# Edits to a minibinder against a bacterial rhodanese-like protein

The target is a rhodanese-like domain-containing protein from bacteria.

Target sequence: MNIQGRIAGFGLLIGLLFWLPGCGQEAKKSGLVVVNVLDKELFDDCHIADSINIPLDELDQKMDKIAQNAEVVFYCSNYQCTGSEYAASKFRAKGFENVSVYEGGMAEWYQAGLPIKGDHLKAYLSKPSQKFEEEEPSSIPIITMEQLAKKMTLLR

Starting binder sequence: RRFFFGGLSRREYLEYLLAEFPYHLPKLRRAVAKSPDGDEEIYERVVRRKLRRIARTARRILAQ

Predicted structure:
């Protein structure tokens, strides 16, 4: 009987399904992954649409949720924040091949009127958002707001 | 007529640089302390780079 044969072959397919995403293993995030390194409270208040939250002190515990070949872009609150560069450097040291930093962060993105989620109630969002006048070499690629928006298909 | 400080006065921009950077350090230091990898070199590199940019910017402001 084909139904009985399918059930017996189903045992083999169940073994194969052990390898497929969603059958007992969570799939790692791949493709473009935009990561907010702020504390959960700040992320919940305002974050770039479709970004995820990994607070700085949780990087080691949550790094394995992202595929090492993903394009990972880190951001935090503003140009003065050091956390996004730390996160990117740490990921690269762990074998992540394609990491970059969006330095302007949440305040610049919010003030530009680009897509966000949350109630946007925190005061830092309205403070001056100022790119440094002078460049300083970084081993981590730095991308602009416009470059990130294009990667997220928000600008032409 | 435009300030090269993004619409702030010289004093306001210098105050912004000096106030904002230290605000971020405690969280970064806590993350480094929790890391099993001993991320002190990464911490120093990241902080040094930011401080160099702030110092260079401050020197330019003070020279005007």
């Amino acid at each position: 009987m084909n139904i009985q044969g399918r059930i017996a072959g189903f045992g083999l397919l169940i073994g194969l399904l052990f390898w497929l995403p969603g059958c007992g293993q969570e799939a790692k995030k791949s493709g473009l992954v935009v990561v907010n390194v702020l504390d959960k409270e700040l992320f919940d208040d305002c974050h770039i649409a479709d970004s995820i939250n990994i607070p700085l002190d949780e990087l080691d515990q949550k790094m394995d949720k992202i595929a090492q070949n993903a394009e990972v872009v880190f951001y935090c609150s503003n140009y003065q924040c050091t956390g996004s560069e730390y996160a990117a450097s740490k990921f690269r040291a762990k074998g992540f091949e394609n990491v970059s930093v969006y330095e302007g962060g949440m305040a610049e993105w919010y003030q530009a009127g680009l897509p966000i989620k949350g109630d946007h109630l925190k005061a830092y969002l309205s403070k001056p958002s100022q790119k440094f006048e002078e460049e300083e070499p970084s081993s981590i690629p730095i991308i602009t707001m416009e470059q990130l928006a294009k990667k997220m298909t928000l600008l032409r | 007529r435009r300030f090269f400080f993004g619409g702030l006065s010289r004093r306001e921009y210098l105050e912004y640089l000096l106030a904002e950077f230290p605000y971020h350090l405690p969280k970064l230091r806590r993350a480094v302390a929790k890391s099993p990898d001993g991320d002190e070199e990464i911490y120093e590199r990241v902080v040094r780079r930011k401080l160099r940019r702030i110092a260079r910017t401050a020197r330019r402001i003070l020279a005007q």

Every structure and every effect on binding described here is predicted by computation, not measured.

Step 1. L8T, R30E, D39K and R49H have a strongly negative predicted effect relative to the starting design, the first parent. In that parent, binder D39, in the loop between the helices, forms a salt bridge with target K90, while R49 on helix 2 pairs with target E85 and E103. Reversing one charge and largely removing the other plausibly spoils both pairings, but the variant cannot be placed reliably, so its contacts are unknown.

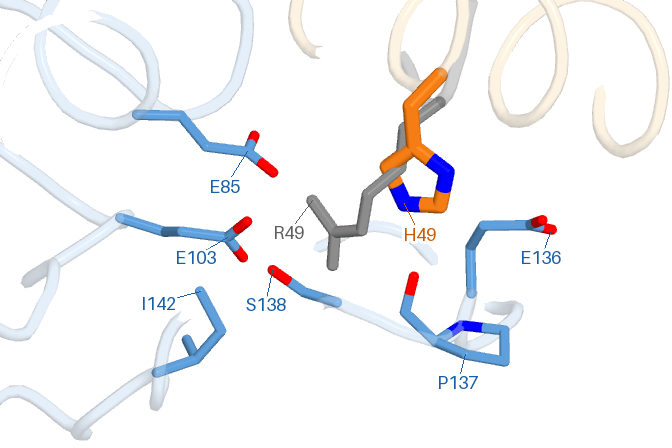
R49H near target E85, E103 and E136, with the variant laid onto the parent's pose, the old side chain gray, the new one orange and target residues blue. These views use one predicted model apiece and draw its polar contacts as dashes; some don't hold up in repeat predictions, and the text doesn't count them.

Step 2. For F5Y, E20K and R52E, the predicted effect is negative. Y5, in the binder's N-terminal loop, gains closer contact with target Q130. On helix 1, however, K20 gives up the glutamate's contacts with target N78, Q80 and K127, and on helix 2, E52 brings a like charge beside target E136. The contributions cannot be separated.

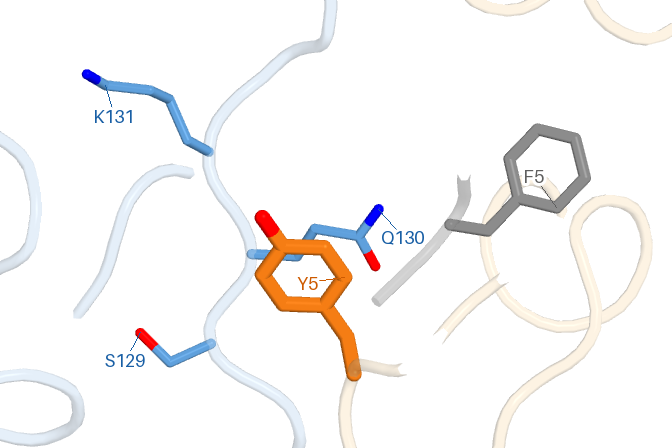
F5Y beside target S129, Q130 and K131, with the parent laid onto the new pose.

Step 3. Combining L28F, P36S, R52Q and R60M gives a large negative predicted effect. F28 on helix 1 reaches target T82 as well as Y86, and the binder backbone at S36 hydrogen-bonds to target D60. Helix 2 loses the R60 salt bridge to target E133, the R52 contact with target E136, and R49's hydrogen bonds to the target backbone. This loosening may outweigh the gains, or the phenyl ring may fit poorly.

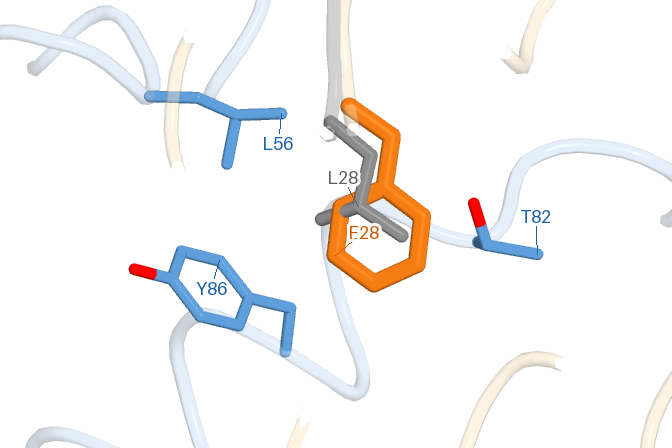
L28F among target L56, T82 and Y86.

Step 4. With F3Y, F4D and R53Q, the predicted effect is positive, and the variant becomes the parent. Two phenylalanines that scarcely engaged the target give way to Y3, which lies against target Q130 and hydrogen-bonds to target E133, and D4, whose backbone bonds to target Q130. On helix 2, Q53 stays against target F132 and trades a salt bridge with target E103 for a hydrogen bond to E134. Polar anchoring of the binder's N-terminal loop is a plausible source of the gain, though no edit is isolated.

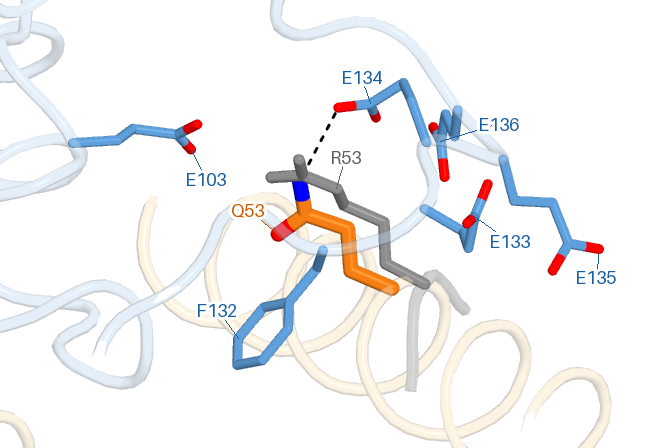
R53Q with target E103, F132, E134 and E136.

Step 5. The predicted effect of D4N, Y13H and K50V is strongly negative. The parent's K50, on helix 2, pairs with target E103, hydrogen-bonds to the backbone of target Y79 and runs alongside target Q80, T82 and F132. Valine lacks the reach and charge, and only grazes target T82. Binder H13 shifts from target P128 to F132, and the new loop hydrogen bonds disappear, so the damage may have several sources.

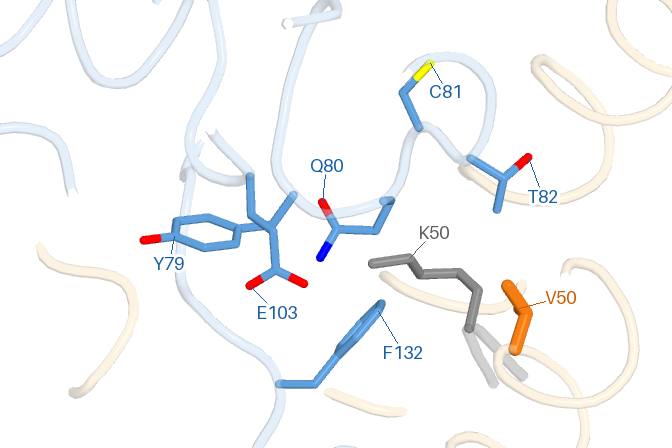
K50V among target Y79, Q80, T82, E103 and F132.

Step 6. A19S, E20R, P22L and R60A yield a positive predicted effect, and all four pass into the new parent. Binder R20 keeps contact with target Q80 but loses the hydrogen bond to target N78, while A60 still rests against target E133. Binder positions 19 and 22 make no lasting contact before or after. Nearby H24 gains a hydrogen bond to target S77, but the contacts do not clearly explain the improvement.

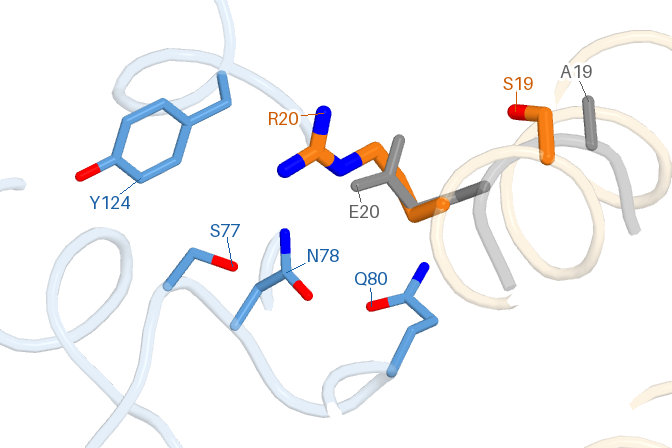
E20R and A19S with target S77, N78, Q80 and Y124.

Step 7. R2I, Y3D, L17I and D39Y are together negative in their predicted effect. Binder Y39 lies against target Y86, K90 and K94 but lacks the aspartate's hydrogen bond and salt bridge, and binder D37 also loses its pairing with target K90. Binder D3 forfeits the tyrosine's bond to target E133. Extra packing, including I17 against target Q80, seems a poor exchange for these polar contacts.

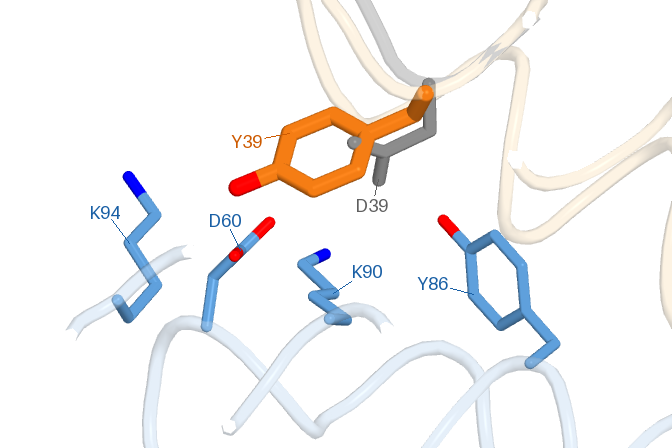
Binder D39Y near target Y86, K90 and K94.

Step 8. A negative predicted effect follows from V46Y, R49S and T57R, all on helix 2. Y46 adds a hydrogen bond to target S89, and R57 a salt bridge to target E133. Serine, however, keeps none of R49's contacts, and binder K50 also parts from target E103. Leaving target E85 and E103 without these positive partners probably costs more than the additions return.

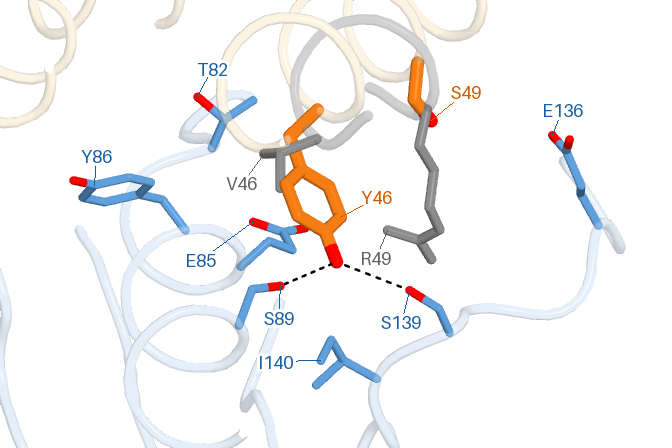
V46Y and R49S with target T82, E85, S89 and E136.

Step 9. When Y3A, F5Y, L28E and T57I are made, the predicted effect is strongly negative. Binder E28 hydrogen-bonds to target T82 but abandons the leucine's contact with target Y86, putting a charge where it may be costly to shield from water. Binder A3 and I57 both lose hydrogen bonds to target E133. Binder Y5 settles against target P128 and Q130 without rescuing the set.

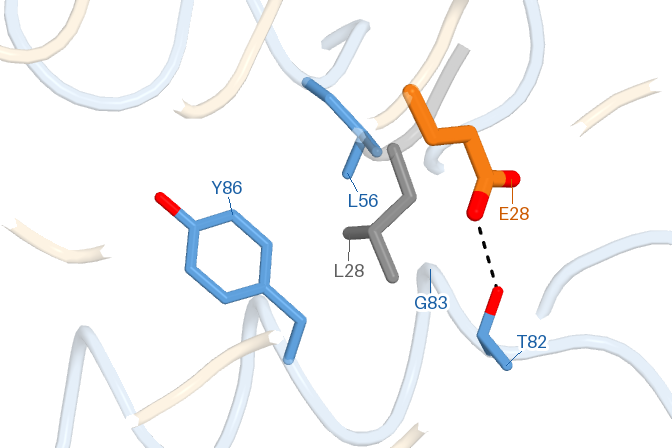
L28E among target L56, T82 and Y86.

Step 10. R20N, R45T, R49N and K50Y produce a large negative predicted effect. Binder N20 recovers a hydrogen bond to target N78, and Y50 finds one to the backbone of target C81. Yet neither N49 nor Y50 can form the parent's salt bridges to target E85 and E103, which again suggests that this acidic patch favors long, cationic side chains.

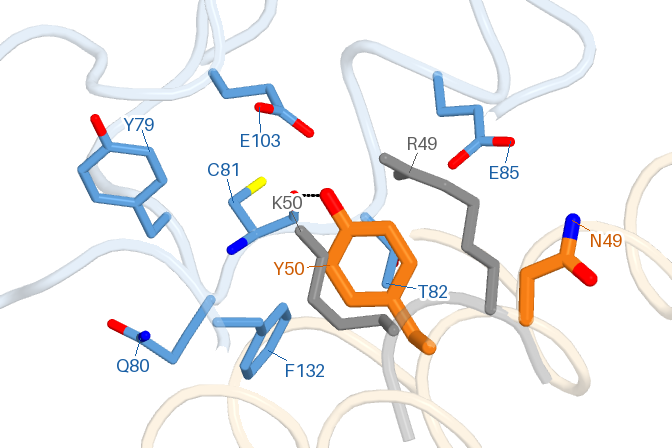
K50Y and R49N with target C81, E85, E103 and F132.

Step 11. For F21Y, D39Q, V47G and R56Y, the predicted effect is sharply negative. Binder Y21 leaves target T82, and Q39 loses the polar bonds to target Y86 and K90. Binder Y56 lies along target E133 to E135 without the arginine's hydrogen bond to that backbone. Glycine may also destabilize helix 2, so every edit is a possible cause.

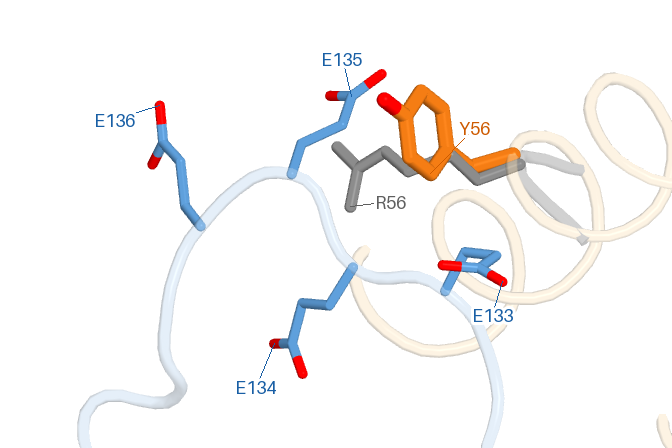
R56Y alongside target E133 to E136.

Step 12. Y16F, H24F and R56Q have an essentially neutral predicted effect, and the parent is kept. Without its hydroxyl, binder F16 loses the bond to the target P128 backbone, but it stays against K127 and P128 and gains a backbone bond to target Q80. Binder F24 replaces a hydrogen bond with packing around target C76, S77 and C81, and Q56 retains only target E133. Aromatic packing may suffice at the two helix 1 positions.

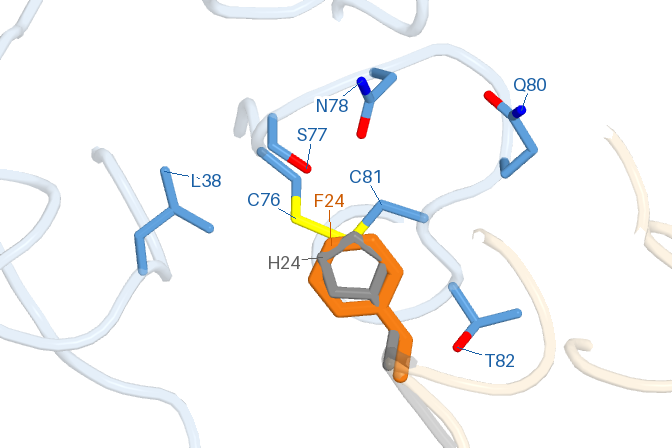
H24F beside target C76, S77 and C81.

Step 13. The set Y13H, L28F, R52M and T57M has a strongly negative predicted effect. Binder H13 loses the tyrosine's hold on target P128 and Q130, and binder Y16 also leaves P128. The methionines offer only packing in place of a salt bridge to target E136 and a hydrogen bond to target E133. Binder F28 again adds target T82. Y13H and L28F have each now accompanied two large losses, though never alone.

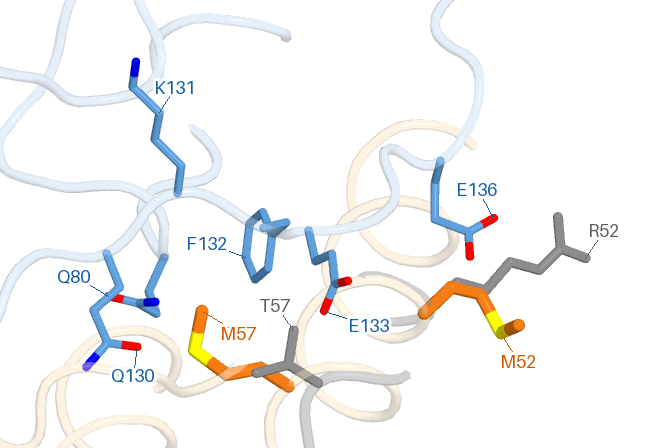
T57M and R52M with target Q130, F132, E133 and E136.

Step 14. With G6L, L17Y, Y23I and K50L, the predicted effect is heavily negative. Binder L50 retains none of the lysine's contacts, the pose shifts, and binder Y3 and D4 lose their hydrogen bonds. Binder Y17 still meets target F132, while positions 6 and 23 were marginal already. Losing the lysine is the likeliest cause, suggesting that hydrocarbon alone cannot replace it.

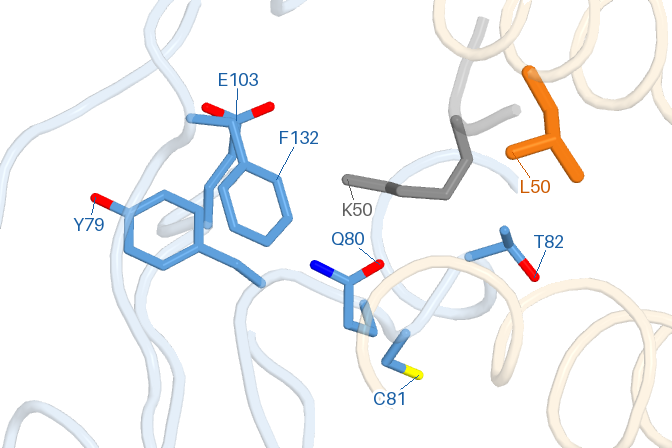
K50L among target Y79, Q80, T82, E103 and F132.

Step 15. The predicted effect of R2Q, L8G and R52E is about neutral, so the parent stands. Binder positions 2 and 8 lose only glancing contacts. Binder E52 turns a salt bridge with target E136 into a like-charge approach, with little apparent cost. That pairing seems dispensable, and R52E alone is unlikely to explain step 2.

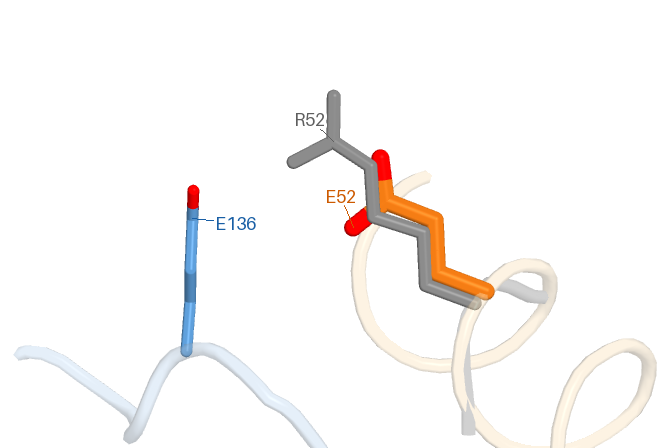
R52E next to target E136.

Step 16. K34R, I42D, R52H and I54T bring a large negative predicted effect. On helix 2, D42 loses target S89 and sets a charge against target Y86, while T54 only brushes target F132. Salt bridges to target D57 and E136 also disappear. The two target rings probably prefer the nonpolar isoleucines, although these edits are not tested separately.

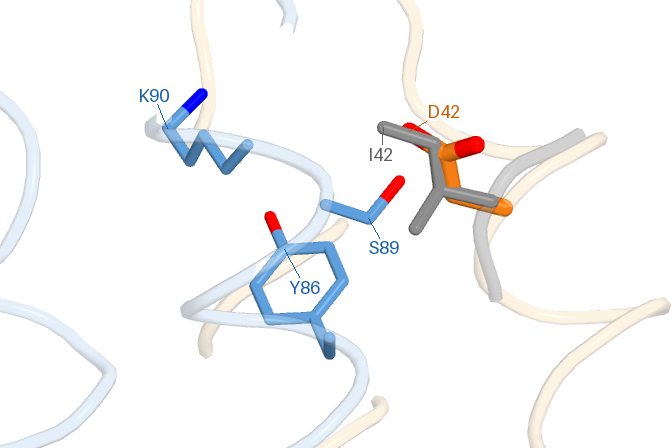
I42D beside target Y86, S89 and K90.

The best design is the one from step 6, which carries F3Y, F4D, A19S, E20R, P22L, R53Q and R60A. Their combined predicted effect relative to the start is strongly positive, and the interface is modelled with confidence.

Final binder sequence: RRYDFGGLSRREYLEYLLSRFLYHLPKLRRAVAKSPDGDEEIYERVVRRKLRQIARTARAILAQ

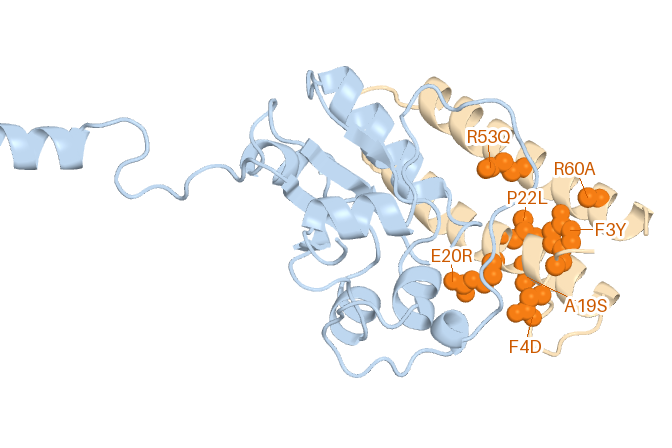
The final complex, with the target pale blue, the binder pale orange and side chains that differ from the start as orange spheres.

Because edits always came in groups, preferences at single positions remain inferences. The predictions most consistently favor long, positive side chains at binder positions 49 and 50, facing target E85 and E103: every variant replacing either fares worse. They also favor binder D39 beside target Y86 and K90, aliphatic L28 and I42 against target Y86, F21 against target T82, and I54 against target F132. Along the target stretch from P128 to E133, they favor side chains that both pack and hydrogen-bond, as binder Y3, Y13 and T57 do.

Binder positions 2, 8 and 52 appear tolerant, and 16 and 24 appear to accept phenylalanine. The predictions argue against putting charges at the nonpolar contacts, removing the central salt bridges, or trading polar anchors for bulk, even when new contacts appear in return.